Biochemist: The target is a bacterial AmmeMemoRadiSam system protein B: MGIKRTDFAGAWYPGTKRECARTIEEYSKAVPESSAKFEGVGGIVPHAGWYFSGRTAIAVYKTIGRKRTPDVIFLFGMHLPPGGPLYLFVDEGLETPLGNLFVNRKAVDMLRDEFDFIEENASSYTRDNTRELQLPMLKHFFPDTTVVSAGISPGSTALKIGETAASIAKNLELDACFIGSTDLTHYGPNYGFTPQGVGLKSVDWVKNINDRQVIDAFLKADPQEVMRQAASHQNACCPGGASAAIAAVRSMGVRQGTLAHYTTSYDVHPDQSFVGYAGVVY

The starting design is a 94-residue minibinder: SREEEEEEERETIEKMMELIKEIAKDLGISEEELDAALEKIRSSDKPIELLEYIEEALGKRFKALRRGVSNEAGERFMNLKHMLKEARERLERR

Co-folded model of the target and the binder:
């Protein structure tokens, strides 16, 4: 049975069923509820260790889950350069401490035929936190939902993949949800990015200017602007995955996103180097 | 239980050492030098102190490079600092 085992359990998120469930429930209670309108067909989530960005990711999944239980979740991520490779997980499933998530076989088979993916399986895959950190949360909120897990490089192909994924789901008569995994600005000496120096001025600039610029692109559901922002301002680390998810929801007629949550690692544990995190629902 | 907590602590220490290996690779630190340091941690009766020393040394290495390394290296280091802080707090509660 081709089930990819965990790589980050016990380090980036809790390694046991009990602690994962407890942490998700704790974070669910801590995040505010949104009264804004949304369809529940997609989202943008961060992928830092759960201590830092888990509340923000959970805000998205909690909000979607209150409205829908999708048949399939397309999870798009990976840190990839523009024009770089594409990855697709083609084996049976993905382990979490809360149980296994299973691949949607028909959707994966149709998607793999349309693009030149590097195919991943349980014994040959890229070790990747951007997708794995989502999986125990997905199992918690959507225990019977199948998944499609892919790494998407930025470029015009990212848009085509998102549109094709939505078309595939429609043709298979599946209720689909499209998730793009990306952190926002990586700021500070540890990242070699200090245009505003260090200290509270830099935190304010990231929150109110640099992250805000790409958040506005998410809220307008503008995937080309997301990629342009990442290239020009270093404010999204996985613009390919984010843009593919947005292209998918746009092709379904959703033209606006709602900001469910925003925080930074500075807010959790102050440091001269920090990262921004947004949760967006569509 | 106490036995479950001790096993979780040992697993957490091993996970921190794995994270240190990844960070060190990104920082250009040789595998030979790193393996010797990690072996001392495995045989120590005070592994958290040794890990804190290594974390401080990694921090100095990041500053010395000045250009940054990669977003992934910085995120791994941020997570390591969190894991060590929690491990220190658990040790102090004993």
């Amino acid at each position: 049975m081709g089930i990819k085992r965990t790589d980050f359990a016990g380090a980036w998120y809790p390694g046991t069923k009990r602690e994962c469930a407890r942490t998700i429930e704790e974070y669910s209670k801590a995040v505010p509820e949104s009264s804004a309108k949304f369809e529940g067909v997609g989202g943008i989530v961060p992928h830092a260790g759960w201590y830092f960005s888990g509340r923000t990711a959970i805000a998205v999944y909690k909000t979607i889950g209150r409205k829908r239980t999708p048949d399939v979740i397309f999870l798009f991520g990976m840190h990839l350069p523009p024009g770089g490779p594409l990855y697709l997980f083609v084996d049976e499933g993905l382990e979490t401490p809360l149980g296994n998530l299973f691949v949607n076989r028909k959707a994966v088979d149709m998607l793999r035929d349309e693009f030149d993916f590097i195919e991943e399986n349980a014994s040959s895959y890229t070790r990747d936190n951007t997708r794995e950190l989502q999986l125990p949360m997905l199992k918690h909120f959507f225990p019977d939902t199948t998944v499609v897990s892919a790494g998407i490089s930025p470029g015009s192909t990212a848009l085509k993949i998102g549109e094709t994924a939505a078309s595939i789901a429609k043709n298979l008569e599946l209720d689909a949800c499209f998730i793009g995994s990306t952190d926002l600005t990586h700021y500070g000496p540890n990242y070699g990015f200090t245009p505003q120096g260090v200290g509270l001025k830099s935190v304010d600039w990231v929150k109110n200017i640099n992250d805000r610029q790409v958040i506005d692109a998410f809220l307008k559901a503008d995937p080309q602007e997301v990629m342009r922002q990442a290239a020009s301002h270093q404010n999204a680390c996985c613009p390919g995955g984010a843009s593919a998810a947005i292209a998918a929801v746009r092709s379904m007629g959703v033209r606006q996103g709602t900001l469910a949550h925003y925080t930074t690692s500075y807010d959790v544990h102050p440091d001269q180097s920090f990262v921004g995190y947004a949760g967006v629902v569509y | 239980s106490r036995e479950e907590e001790e096993e979780e602590e040992r697993e957490t220490i091993e996970k921190m050492m794995e994270l240190i290996k990844e960070i060190a690779k990104d920082l250009g630190i040789s595998e030979e030098e790193l393996d010797a340091a990690l072996e001392k941690i495995r045989s120590s009766d005070k592994p958290i102190e040794l890990l804190e020393y290594i974390e401080e040394a990694l921090g100095k290495r990041f500053k010395a490079l000045r250009r940054g390394v990669s977003n992934e290296a910085g995120e791994r280091f941020m997570n390591l600092k969190h894991m060590l802080k929690e491990a220190r707090e658990r040790l102090e509660r004993r």

Where do they meet?

Structural biologist: Mostly along binder helix 4, which lies against the target's A11, W12, Y51, F52, H79, H186 and Y191, with the target's N190 and D271 nearby. Every structure and binding effect here is a model's prediction, untested by any assay.

Biochemist: The first step is E22I/R66Q/N71Y. E22 in helix 1 forms a salt bridge with target R127, loop residue R66 grazes target G192, and N71 in helix 4 rests against target H186 and Y191. What happens?

Structural biologist: It is predicted to weaken binding, so the start remains our baseline. Y71 reaches target H79, H186 and C237, but I22 cannot keep the salt bridge. Either change could contribute.

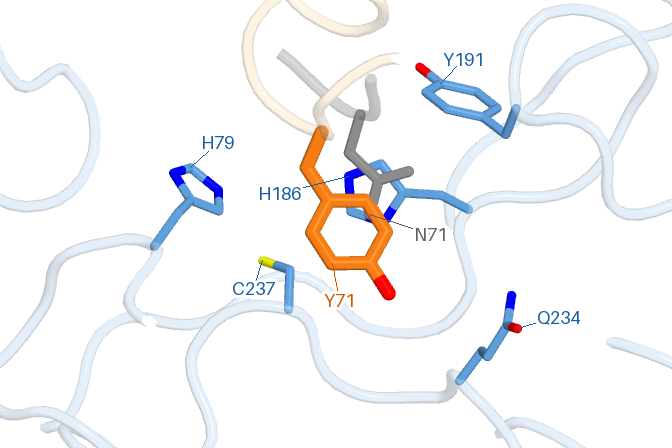
Binder change N71Y, old side chain gray and new orange, with target H79, H186, Y191 and C237 in blue. The close-ups each come from a single predicted structure, whose polar contacts are dashed; only those that persist from model to model count as bonds in the text.

Biochemist: And N79S? In helix 4, N79 hydrogen-bonds to the backbone of target A11 and leans on target W12.

Structural biologist: A large predicted loss, and the binder can no longer be placed reliably. Serine may be too short to fill this spot.

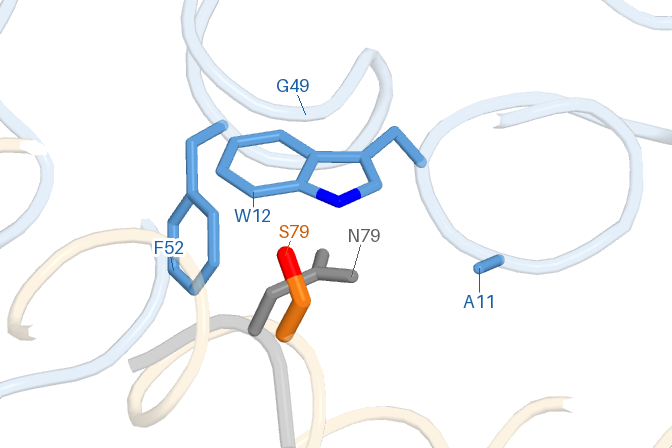
N79S with target A11, W12 and F52.

Biochemist: F62 in helix 3 lies against target N190. What about F62L?

Structural biologist: Predicted binding is essentially unchanged, and the baseline stays. Leucine only brushes that residue, while binder V69 gains a backbone hydrogen bond to it. The ring seems dispensable.

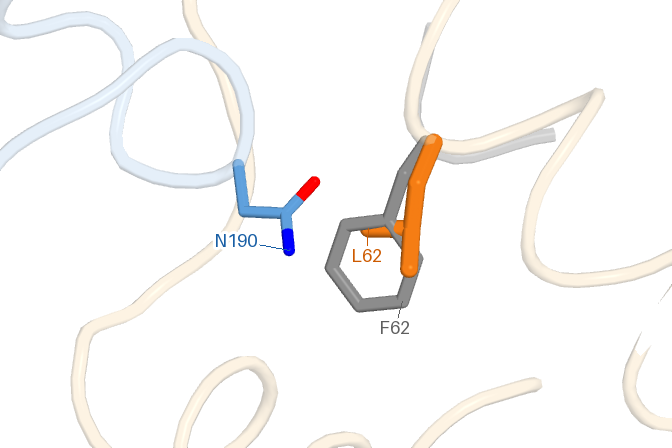
F62L with target N190.

Biochemist: Next is E75W, in helix 4. The glutamate hydrogen-bonds to target H186 and sits near target D183, another acid.

Structural biologist: That is predicted to weaken binding sharply. Tryptophan keeps the hydrogen bond and contacts target W12, H79 and Y191, but binder E72 loses its hold on target H79. The bulky ring probably crowds a polar site.

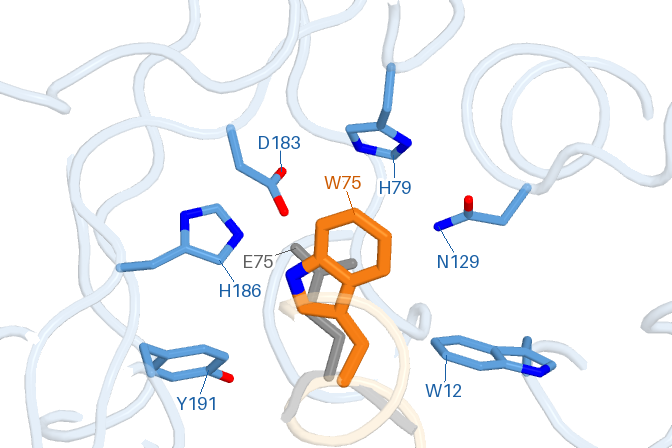
E75W with target W12, H79, H186 and Y191.

Biochemist: And E75D, at the same spot by target H186?

Structural biologist: A predicted gain, making this the new baseline. Aspartate hydrogen-bonds to both target H186 and Y191, though still near the target's acidic D183. Binder F77 now meets target N190, and binder M78 meets target Y191 and F274. The shorter side chain may let the helix seat better.

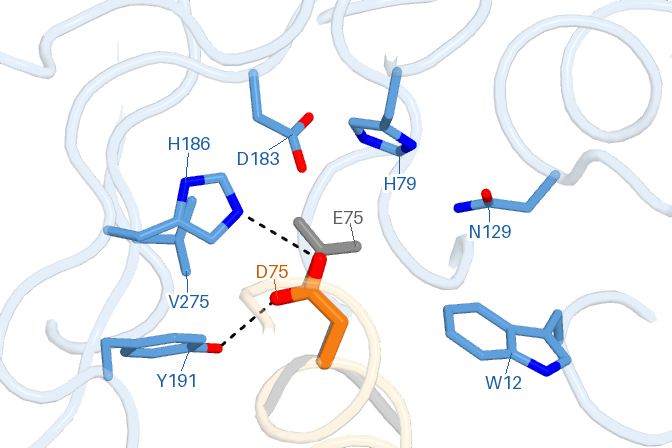
E75D with target D183, H186 and Y191.

Biochemist: Then R67H/D75L/K81E? Loop residue R67 skims target G192, D75 has those hydrogen bonds, and K81 in helix 4 pairs with target D271.

Structural biologist: The predicted loss is large. L75 touches target W12 but gives up the hydrogen bonds, and E81 loses the salt bridge. Both are plausible costs, though this step cannot separate them.

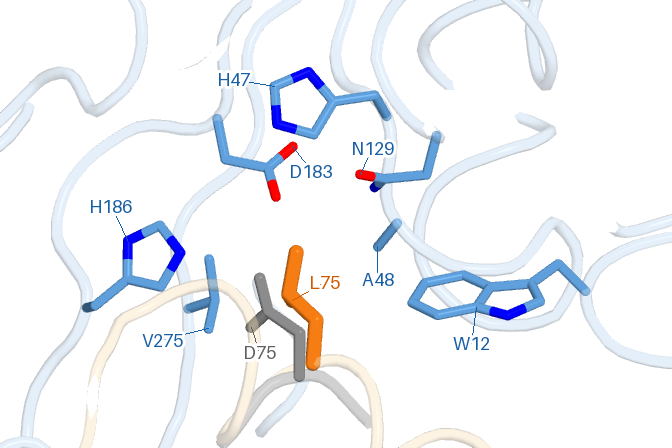
D75L with target W12, D183 and H186.

Biochemist: What of F62L/N71H/K81R? F62 contacts target N190, N71 target H186 and Y191, and K81 target D271.

Structural biologist: Together they are predicted to weaken binding. R81 keeps the salt bridge and adds a hydrogen bond to target H269, while H71 retains target H186 but loses Y191. F62L alone was neutral earlier, so suspicion falls on the other two.

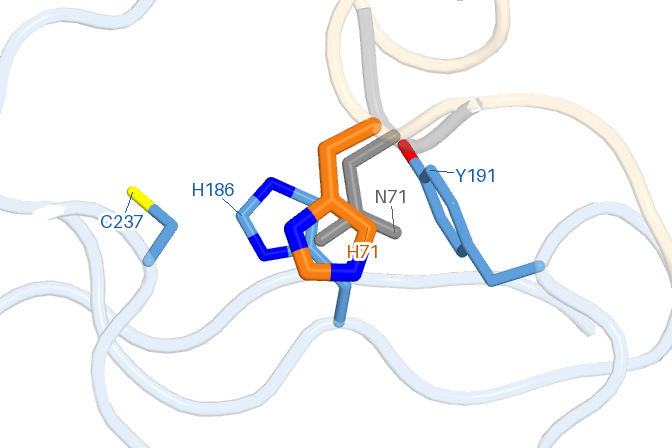
N71H with target H186, Y191 and C237.

Biochemist: Now K15M/V69Q/N79Y. K15 in helix 1 grazes target A9 through A11, loop residue V69 grazes target N190, and N79 bonds to target A11.

Structural biologist: A large predicted loss. Y79 spreads across target A11, W12, G49, Y51 and F52 without the hydrogen bond, and binder M83 leaves target A11. Tyrosine may be too big, but M15 and Q69 could share the blame.

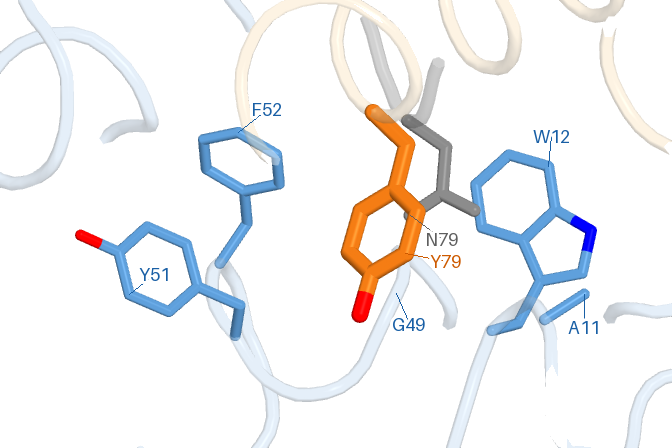
N79Y with target A11, W12, G49, Y51 and F52.

Biochemist: How does F62M fare, beside target N190?

Structural biologist: Predicted binding holds level, so it is not kept. Methionine maintains the contact, again suggesting that several hydrophobic side chains will serve.

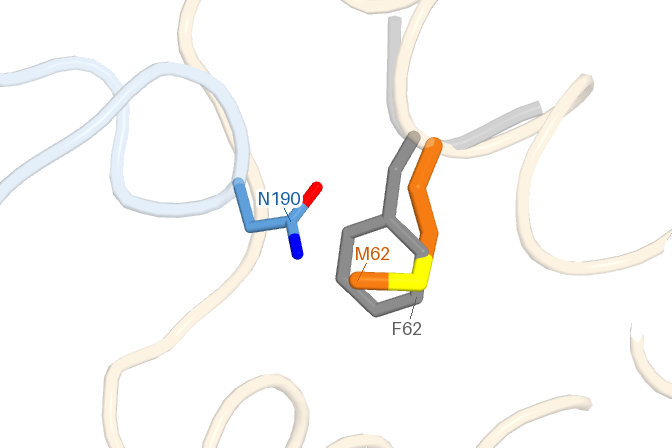
F62M with target N190.

Biochemist: And K15I/N71M/E72A? K15 skims target A11, N71 meets target H186 and Y191, and E72 in helix 4 touches target H79.

Structural biologist: This is a predicted loss. I15 settles against target G10 and A11, and M71 trades target Y191 for C237, while A72 makes no lasting contact. Every replacement of N71 so far loses that tyrosine contact, which may matter, but none comes alone.

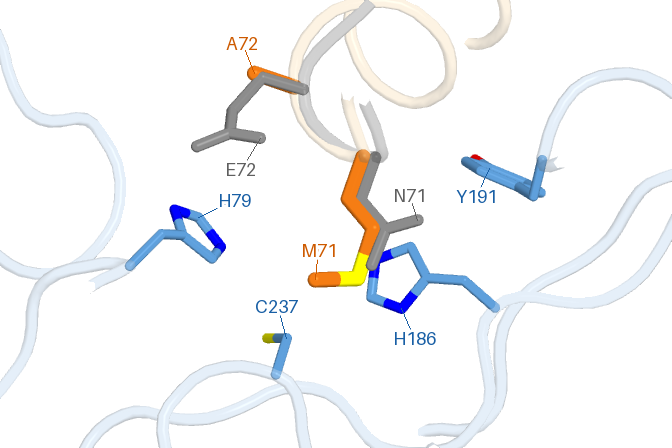
N71M and E72A with target H79, H186, Y191 and C237.

Biochemist: What about N79L, where asparagine bonds to target A11 and leans on W12?

Structural biologist: No real change in predicted binding, and the baseline stands. Leucine fits against both target residues without the hydrogen bond. Filling the space with a medium-sized side chain apparently can substitute for it.

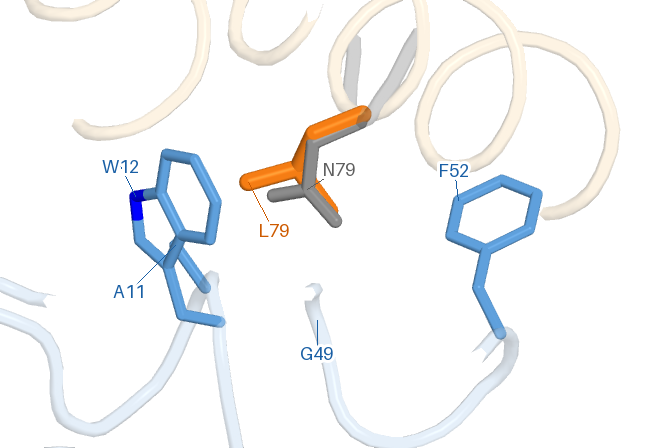
N79L with target A11, W12 and F52.

Biochemist: Next comes R66K/F77L/N79S. R66 brushes target G192, F77 in helix 4 rests on target N190, and N79 contacts target A11 and W12.

Structural biologist: Binding is predicted to weaken greatly. S79 keeps target W12 but loses A11, and L77 hardly reaches target N190. Given its earlier result alone, serine is the likeliest cause.

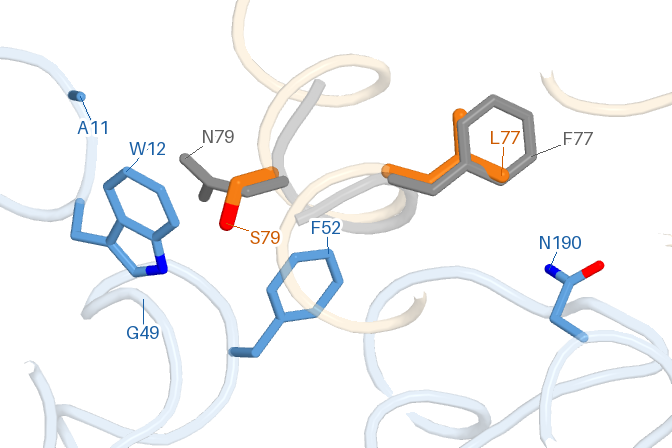
N79S and F77L with target A11, W12 and N190.

Biochemist: And F62K/G74F/F77L? Both phenylalanines touch target N190, and G74 in helix 4 just approaches target N190 and Y191.

Structural biologist: A large predicted loss, with no trustworthy placement of the binder. A ring replacing glycine could collide with the target, but there are no reliable contacts to confirm that.

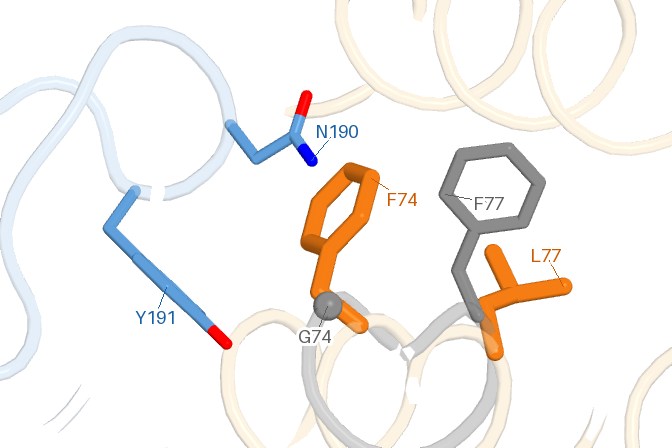
G74F and F77L with target N190 and Y191.

Biochemist: What does D75I do? Aspartate bonds to target H186 and Y191, near D183.

Structural biologist: It is predicted to weaken binding severely. Isoleucine touches target W12 and H186, but its side chain cannot hydrogen-bond. Polar partners here evidently count for more than relief from the neighboring negative charge.

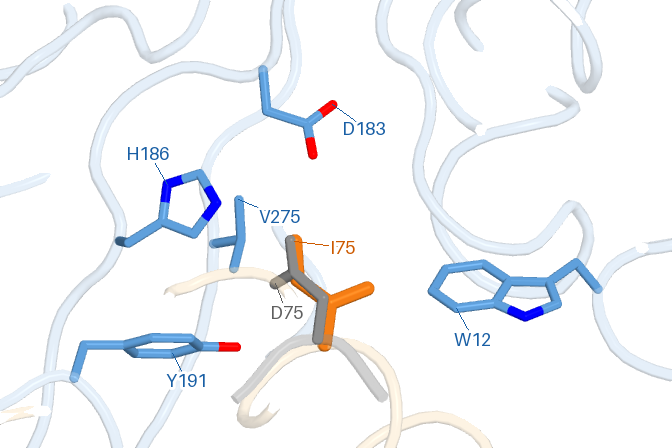
D75I with target W12, D183, H186 and Y191.

Biochemist: Then F62I/R76A/N79Q? F62 touches target N190, R76 in helix 4 lies on target W12, and N79 bonds to target A11.

Structural biologist: This is predicted to strengthen binding and becomes the baseline. I62 keeps its contact, Q79 preserves the hydrogen bond and the contact with target W12, and A76 largely withdraws. Binder K15 and L19 meet target A11 and W12, respectively, and binder V69 bonds to the backbone of target N190. The fit around the tryptophan may improve, but no single change can be credited.

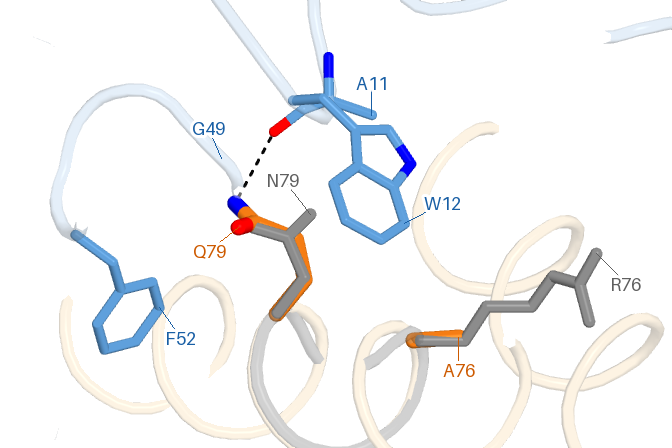
N79Q and R76A with target A11, W12 and F52.

Biochemist: And D35E/I41V/A73V? The first two sit in helix 2, the third in helix 4, and none has a lasting target contact.

Structural biologist: Predicted binding stays about the same, so they are left out. The new residues also make no stable contact, which probably explains it.

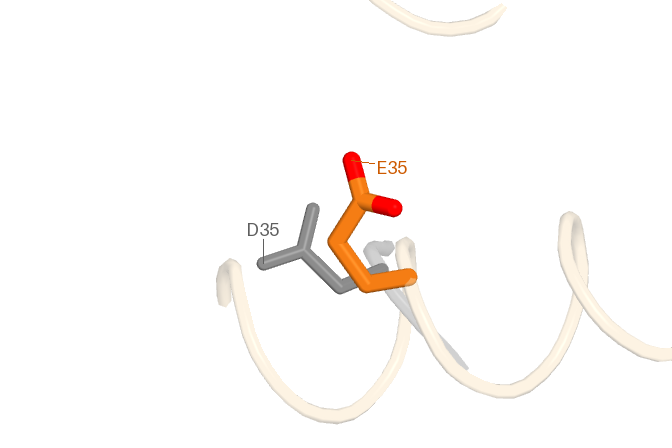
D35E, with no target residue close enough to draw.

Biochemist: Which design is best overall?

Structural biologist: The one carrying F62I/E75D/R76A/N79Q, a large predicted gain over the start, with a confidently modelled interface: SREEEEEEERETIEKMMELIKEIAKDLGISEEELDAALEKIRSSDKPIELLEYIEEALGKRIKALRRGVSNEAGDAFMQLKHMLKEARERLERR

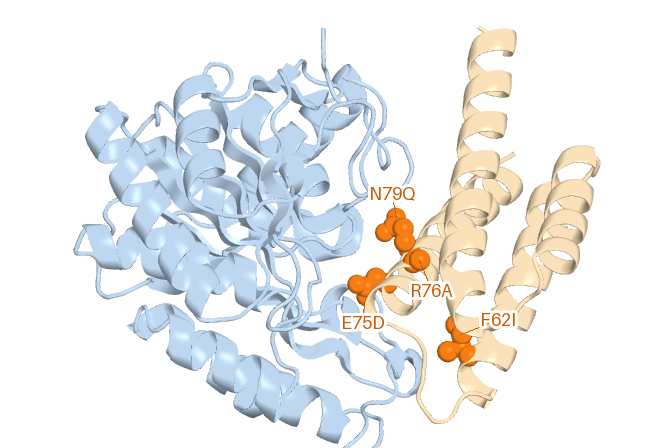
The final complex, target pale blue and binder pale orange, with side chains that differ from the start as orange spheres.

Biochemist: So what does this target want from a binder?

Structural biologist: The predictions favor an interface carried by helix 4. Binder position 75 wants a short polar side chain, aspartate being the best tried, to hydrogen-bond with target H186 and Y191. Position 79 wants a medium-sized one against target A11 and W12, such as glutamine, asparagine or leucine. Position 62 accepts various hydrophobic residues beside target N190.

Binder M78 and H82 cover target F52 and M83 covers target A11, though none is varied here. On evidence from combined changes only, the predictions also favor keeping binder N71, E72 and G74, and K81 opposite target D271. They argue most clearly against serine at 79 and large or hydrophobic side chains at 75, even ones that touch more of the target.